Side-chain substitutions in a nanobody directed at YgiN

The starting design is a 121-residue nanobody (VHH) modelled against a largely helical patch of the quinol monooxygenase YgiN from Algoriphagus. All structures and outcomes described here are computed, and none has been confirmed by experiment.

Target sequence: MKKIQFHAQFNIHPGKEDEFKDLIPQCIEQVKANETGAEQYEWYFNSTGTVCHVLETYTNSKALLAHVANMNKLLEKAFSIADFEGNIYGNLSSELQEMISKLPITNYCLYQSL

Starting design: QWQLVESGGGLVQAGGSLRLSCTASGFERFILFMGWYRQTAGNEREWVAWINIFLRTYYADSVKGRFTISRDNAKNTVYLQMNSLKPEDTAVYYCAAANRYKGDRPEAEYWGQGTPVTVSS

Predicted structure:
């Protein structure tokens, strides 16, 4: 069992800040309702509310794939009103590697920890 | 310099099958949606299908169960497999791409030149 951590960054398009914020409660509700493998799902803003970071932890690659399937319409909306990039931490399944291969996402594998 | 280049159109008998493809090139950002519209003479363009970059598919009711959209992200190519074709499917089929919504649907921002499909009875 290999945990996957994800850091999403959204640079919100000017004038779309309130529309973006309105998505967040919907995202959280969908994760609560439909996902068993999401262990961390936290939304952060910079001081001006123009950049949003999301810190996420999933029990494995399958859980993250399920998250993307569950969130698909909400992610479509977020991507349409913000510039996305991401960092993903862990050893990814082949399916997850393929899904992210054309997205601006960089994978890092664990080197050492406590 | 972006391009959307369709291929695969032609003449086919009713009940037959045809596979359209469209390859995107020259886009500076990833393409969130790729899809298909069609247009018959004297009518407005009609949406057929969308597929997002996560491979979620959407279909117009008129084609559900007969058409399958798919996408190869490595090749930036979208396909439309059209089965059980009817004369009513005769149209010029346009590849489209979108990164934004208009209302509740993707806004087709980029268009191919179109590929004609004729279904004879």
């Amino acid at each position: 069992m290999k945990k996957i951590q994800f850091h999403a960054q959204f640079n919100i398009h000017p004038g779309k800040e309130d529309e973006f914020k309105d998505l967040i409660p919907q995202c959280i509700e969908q994760v609560k309702a439909n996902e068993t493998g999401a262990e961390q799902y936290e939304w952060y803003f910079n001081s001006t509310g123009t950049v949003c970071h999301v810190l996420e932890t999933y029990t494995n690659s399958k859980a993250l794939l399920a998250h993307v399937a569950n969130m698909n319409k909400l992610l479509e909306k977020a991507f349409s009103i913000a510039d996305f990039e991401g960092n993903i931490y862990g050893n990814l399944s082949s399916e997850l590697q393929e899904m992210i291969s054309k997205l601006p996402i960089t994978n890092y594998c664990l080197y050492q920890s406590l | 310099q972006w391009q959307l280049v369709e291929s695969g159109g032609g003449l086919v008998q009713a009940g037959g099958s045809l596979r359209l493809s469209c390859t995107a090139s020259g886009f500076e950002r990833f393409i969130l949606f790729m899809g298909w519209y069609r247009q018959t003479a004297g009518n407005e363009r009609e949406w057929v299908a969308w597929i997002n970059i996560f491979l979620r598919t959407y279909y117009a009711d008129s084609v559900k169960g007969r058409f399958t959209i798919s996408r190869d992200n490595a090749k930036n190519t979208v396909y439309l497999q059209m089965n059980s074709l009817k004369p009513e499917d005769t149209a010029v089929y346009y590849c489209a791409a979108a990164n934004r919504y208009k209302g509740d649907r993707p806004e087709a921002e980029y268009w191919g030149q179109g590929t004609p499909v004729t279904v004879s009875s």

Numbering is sequential along each chain and follows no antibody scheme. In the binder's CDR1, F30 rests against target F79, L103 and P104, L32 against F79, and F33 against E76. In CDR2, I53 meets target L103, F54 covers V68, L75 and F79, and R56 lies along N72 while hydrogen-bonding to the backbone of A69. Target E76 forms hydrogen bonds with binder N52, Y58 and Y101, and framework N73 touches target K102. This design is the reference until a variant surpasses it, and each variant is built from the current reference.

The first variant combines L32→Y, at the CDR1 contact with target F79, and Y101→R, which replaces a CDR3 tyrosine that bonds to target E76 and leans on K77. With these substitutions, predicted binding weakens sharply. The binder cannot be placed reliably, and the pair alone does not show which change is responsible.

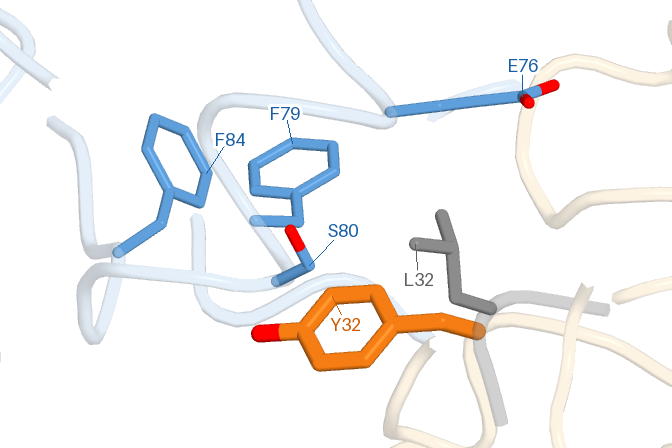
L32→Y near target E76, F79, S80 and F84, with the old side chain gray, the new one orange and target residues blue. Each close-up shows one of several predicted models, with close polar atoms joined by dashes; the text follows the consensus of the predictions, so the two can differ.

N52→Y replaces the CDR2 asparagine that bonds to target N72 and E76, while R100→T replaces a CDR3 arginine that grazes target S80. Once both are made, the binder is expected to grip far more loosely than the reference. No dependable pose emerges. A ring at 52 may crowd a polar site, although the two effects cannot be separated.

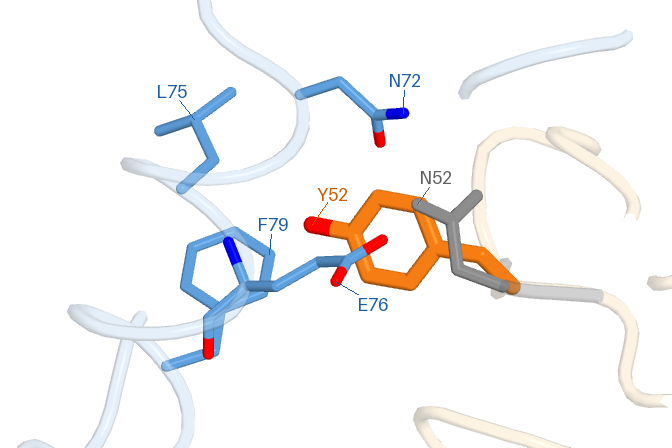
N52→Y beside target N72, L75, E76 and F79.

L32→Y alone exchanges the leucine on target F79 for a larger, aromatic side chain. The variant is predicted to underperform the reference by a wide margin. Its contacts are unresolved, but this substitution is sufficient for a large loss, so the first variant says little about arginine at 101.

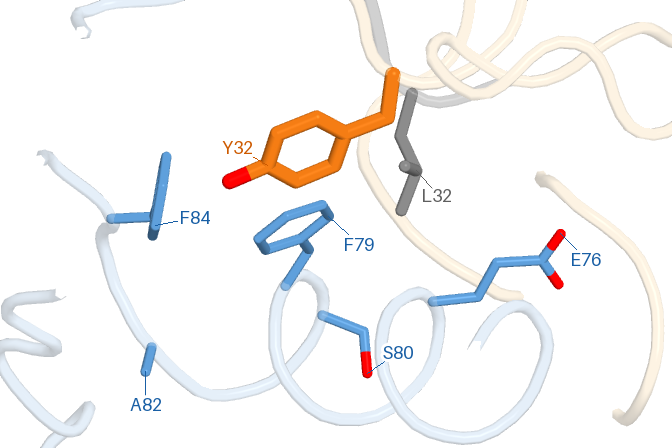
L32→Y among target E76, F79, S80, A82 and F84.

L32→R brings a long, charged side chain to the same contact with target F79. Computed affinity decreases steeply. The binder finds no settled position, plausibly because a charged group is costly to bury against a phenyl ring.

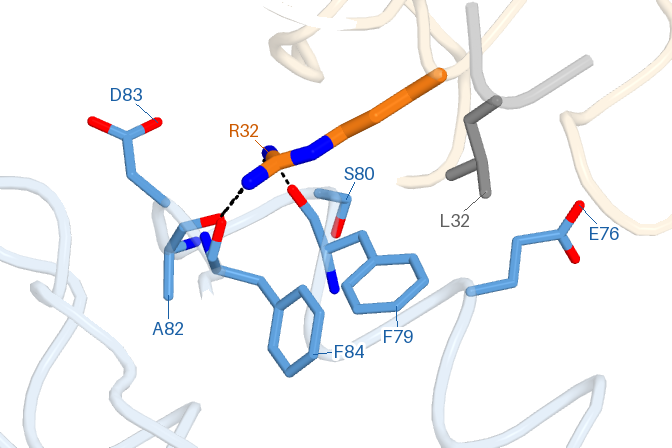
L32→R with target E76, F79, S80, D83 and F84.

R29→I alters a CDR1 residue that only brushes target D83. With isoleucine there, modelled binding is much weaker. The pose becomes uncertain, and so slight an original contact does not explain the loss.

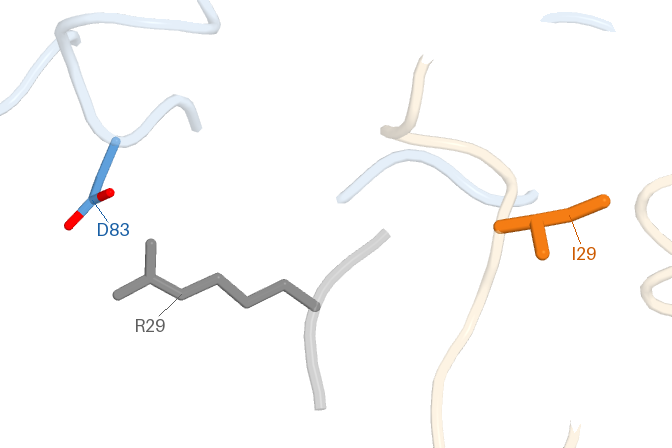
R29→I laid onto the reference pose near target D83.

N99→T changes a CDR3 asparagine in marginal contact with target F79 and S80. The binder is then expected to hold the target far less tightly. No reliable complex results, and the contacts again offer little explanation, though the asparagine might support the shape of its loop.

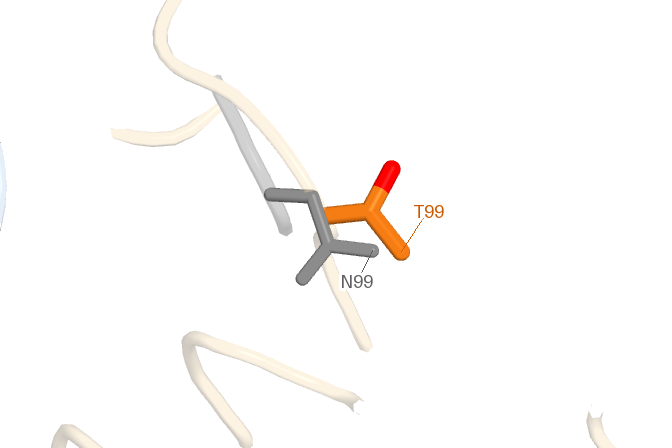
N99→T, with no target residue close enough to be drawn.

F54→R replaces the CDR2 ring lying on target V68, L75 and F79. This variant is predicted to fall well short of the reference. Its placement is undetermined, but these nonpolar neighbours would probably offer a charge little compensation for leaving water.

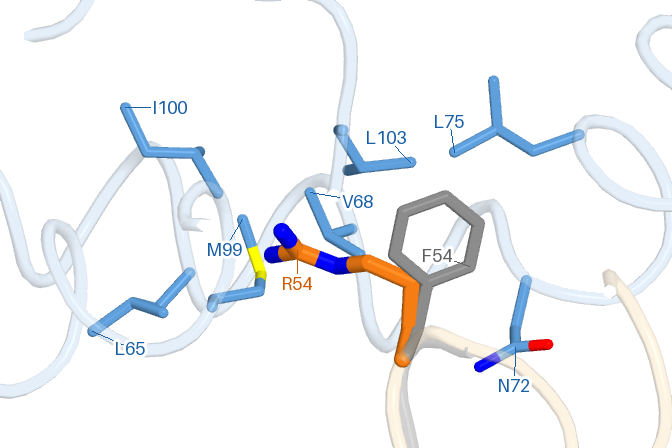
F54→R laid onto the reference pose among target residues including V68, N72, L75 and L103.

F33→A and F54→G together remove the ring against target E76 and the ring against target V68, L75 and F79. Predicted affinity drops greatly. There is no trustworthy pose to inspect. Lost packing surface is a likely cause, although neither position's share is known.

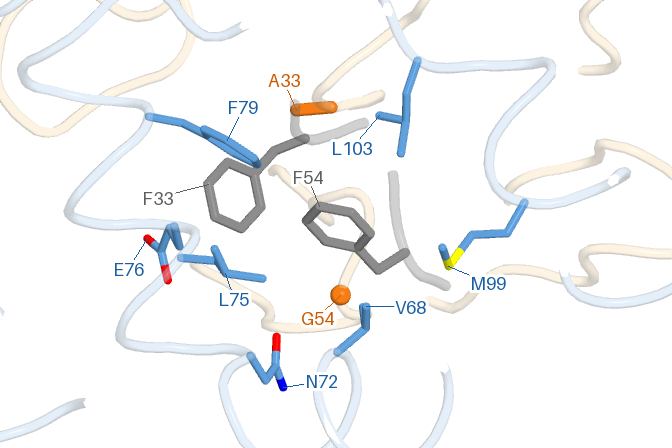
F33→A and F54→G with target residues including V68, L75, E76 and F79.

N52→Q keeps the amide that bonds to target N72 and E76 but lengthens the side chain by one methylene. With glutamine, computed binding weakens markedly. The arrangement of the complex is no longer clear, which suggests that these bonds depend on reach as well as on the chemical group.

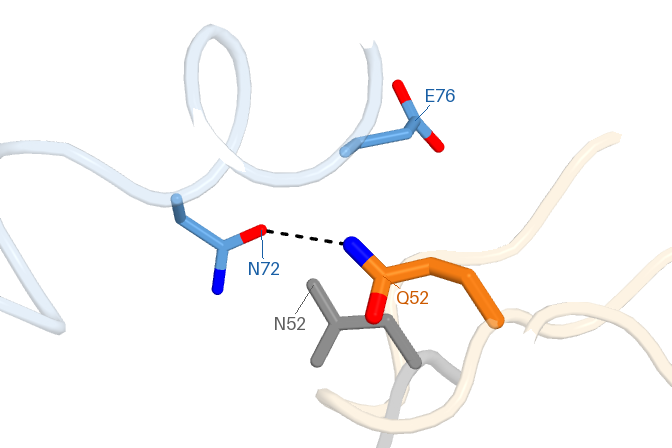
N52→Q beside target N72 and E76.

L32→F keeps the residue on target F79 hydrophobic while making it aromatic. Once it is made, the modelled grip is far looser. No pose is well supported. Since phenylalanine, tyrosine and arginine all fare badly, size or shape probably matters here beyond hydrophobicity.

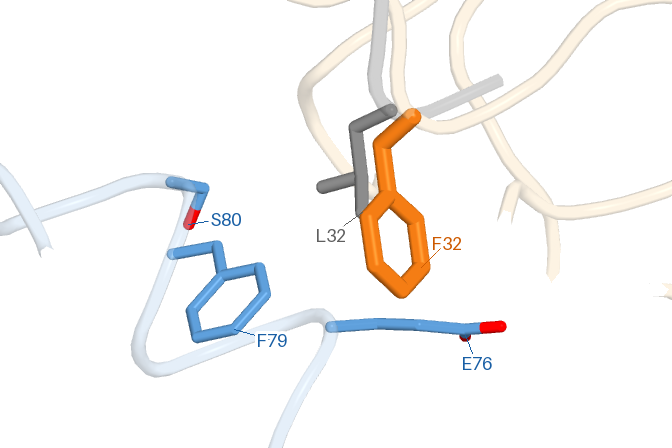
L32→F near target E76, F79 and S80.

Y101→W enlarges the ring on target K77 and removes the hydroxyl available to target E76. The variant is predicted to trail the reference by a long way. Its contacts cannot be assigned, so either the added bulk or the altered hydrogen bonding could be at fault on this evidence.

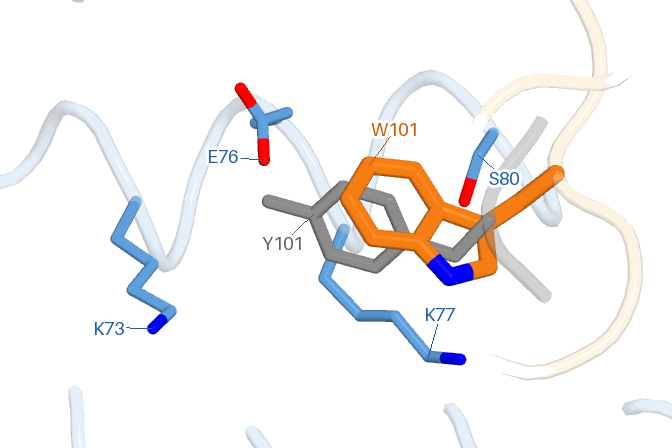
Y101→W with target K73, E76, K77 and S80.

F54→V offers target V68, L75 and F79 a small, branched hydrocarbon in place of the ring. Expected affinity decreases sharply. The binder is not docked with any certainty, and valine may be too short to span this patch.

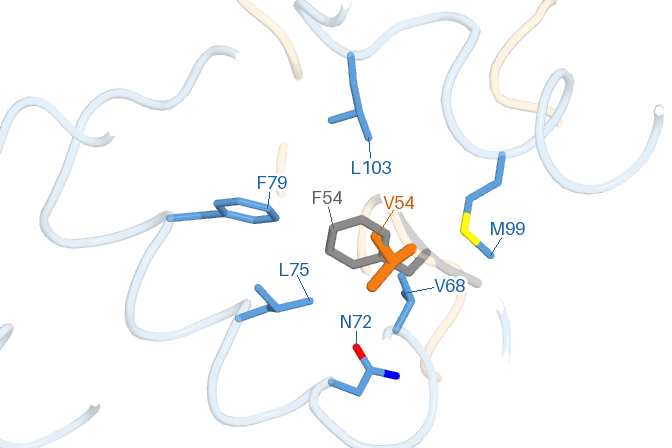
F54→V among target V68, N72, L75, F79, M99 and L103.

N52→I paired with F54→V removes both the amide bonded to target N72 and E76 and the ring on the neighbouring hydrophobic patch. With the pair, predicted binding is far weaker. The pose is again unresolved, and because F54→V alone is so costly, the effect of isoleucine cannot be read.

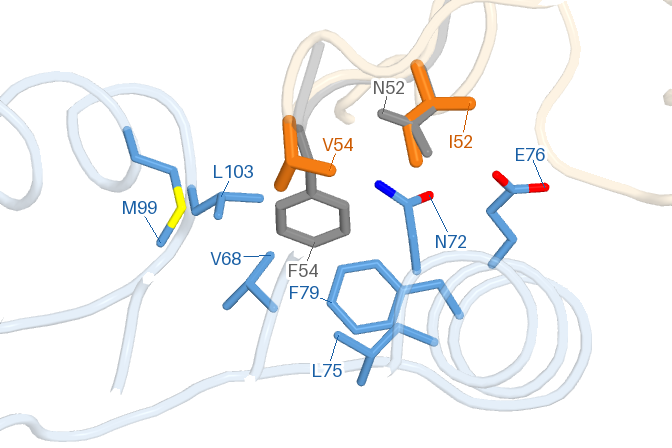
N52→I and F54→V laid onto the reference pose near target V68, N72, L75, E76 and F79.

F33→N substitutes a small amide for the CDR1 ring that lies against target E76. The binder is expected to grip much less firmly. No convincing pose remains. The ring may supply packing, against the glutamate or between the binder's own loops, that asparagine cannot.

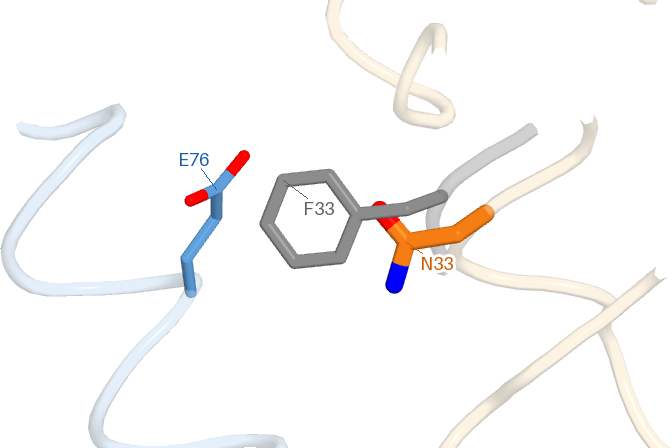
F33→N beside target E76.

N52→L places a nonpolar side chain of similar size where asparagine bonds to target N72 and E76. In the prediction it greatly underperforms the reference. Its contacts are unknown, but taken with the glutamine variant, the result implies that position 52 needs to be both short and polar.

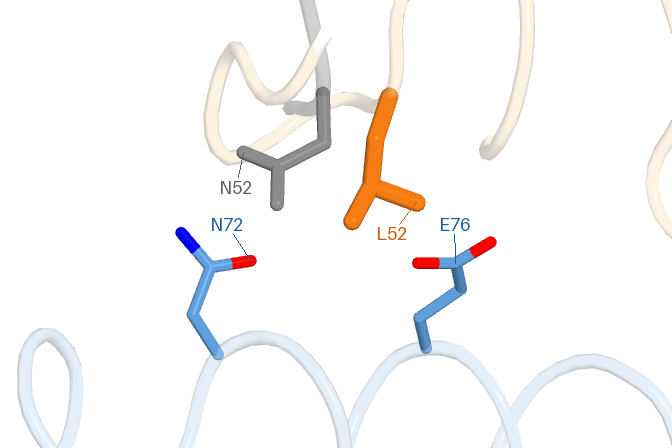
N52→L beside target N72 and E76.

R100→N shortens and neutralizes the CDR3 residue that grazes target S80. Computed affinity is roughly maintained, and the substitution is not carried forward. Asparagine still skims S80, while binder F30 loses contact with target L103 and binder Y101 with target K77. The charge at 100 appears to contribute little.

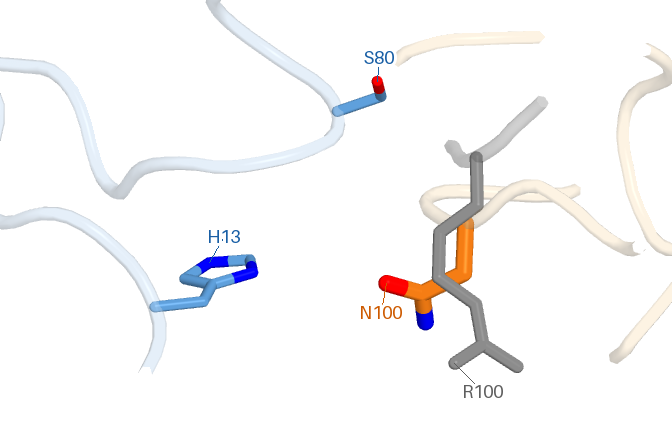
R100→N with target H13 and S80.

R29→Y changes the CDR1 residue brushing target D83, and Y58→D accompanies it, removing a CDR2 tyrosine that lies against target E76 and bonds to it. With both, predicted binding improves, and this variant becomes the reference. Y29 hydrogen-bonds to the backbone of target F84, whereas D58 makes no lasting target contact. Binder R56 gains a salt bridge to target E76 and contact with K73, and binder Y101 now also presses against E76. The new backbone bond may anchor CDR1, and removing the ring at 58 may let R56 pair with the glutamate, but neither substitution can be credited separately.

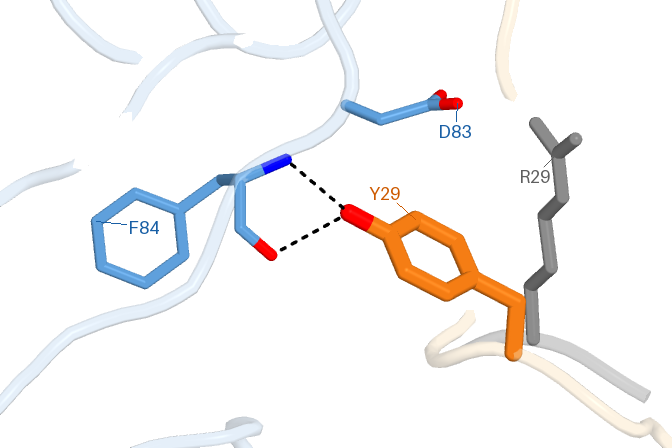
R29→Y near target D83 and F84.

F54→L is made in this new reference, where the phenylalanine touches target V68, N72, L75, F79 and L103 and its backbone bonds to N72. The binder is expected to grip more tightly, and the substitution is kept. Leucine preserves all these contacts except that with L103, while binder I53 gains target F79 and framework N73 regains target K102. Leucine reaches further than valine and is less bulky than phenylalanine, so it may cover the patch while letting its neighbours settle closer.

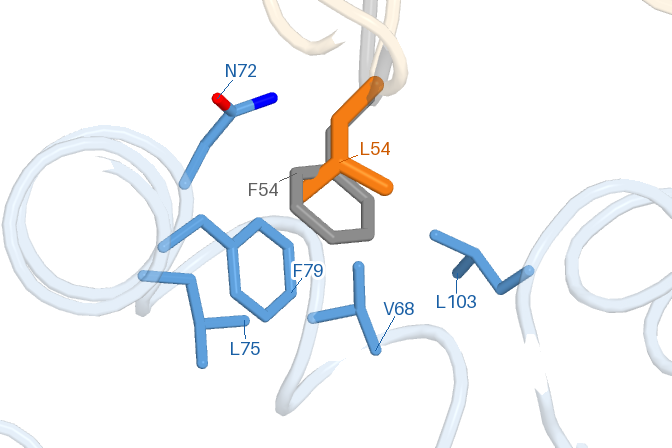
F54→L among target V68, N72, L75, F79 and L103.

Y101→L replaces a tyrosine that by now contacts target E76, K77 and S80 and still hydrogen-bonds to E76. The variant is predicted to outperform the reference and takes its place. Leucine stays against K77 and S80 and gives up E76 entirely. The hydrogen bond thus seems dispensable, at least with binder R56 engaging the glutamate. A compact nonpolar residue may suit the hydrocarbon stem of the lysine, consistent with tryptophan being too bulky.

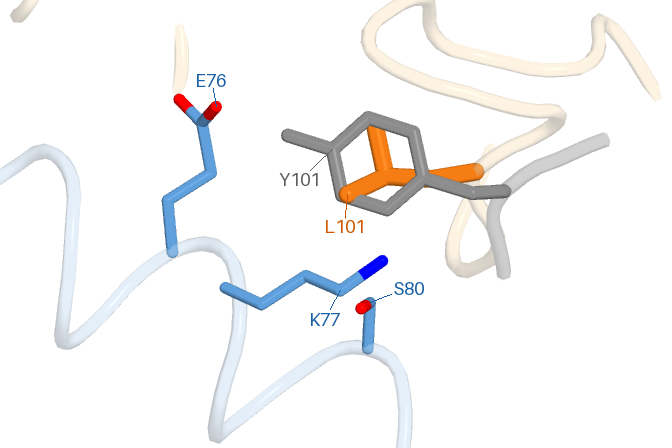
Y101→L beside target E76, K77 and S80.

The best design of the series carries R29→Y, F54→L, Y58→D and Y101→L. Its interface is modelled with confidence, and its predicted binding is far better than that of the starting design.

Final design: QWQLVESGGGLVQAGGSLRLSCTASGFEYFILFMGWYRQTAGNEREWVAWINILLRTDYADSVKGRFTISRDNAKNTVYLQMNSLKPEDTAVYYCAAANRLKGDRPEAEYWGQGTPVTVSS

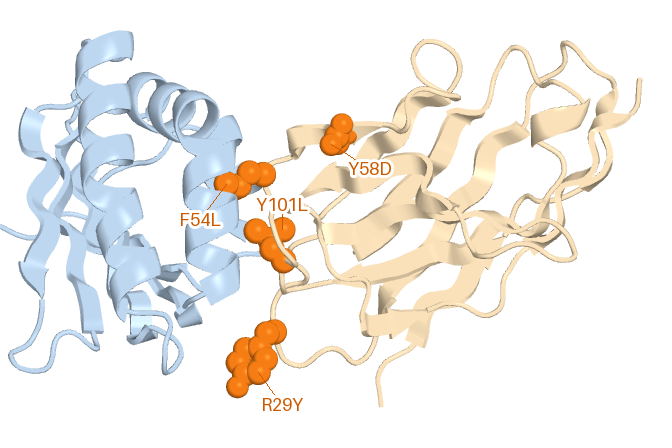
The final complex, with the target pale blue, the binder pale orange and side chains that differ from the start shown as orange spheres.

The predictions favor a binder that covers the hydrophobic surface of target V68, L75, F79, L103 and P104 with closely fitted nonpolar residues, here F30, L32, I53 and L54. Leucine is the best of the residues tried at binder positions 32 and 54, and also at 101, against target K77 and S80. Around target N72 and E76, the favored arrangement is a short amide at binder 52, a phenyl ring at 33 and an arginine at 56 that pairs with the glutamate. Tyrosine at 29 and aspartate at 58 are supported only as a pair, and position 100 tolerates asparagine. The predictions argue against aromatic residues or arginine at 32, valine or arginine at 54, a longer or nonpolar residue at 52, asparagine at 33 and tryptophan at 101. They also disfavor isoleucine at 29 and threonine at 99, so a position that makes little contact should not be assumed free to vary.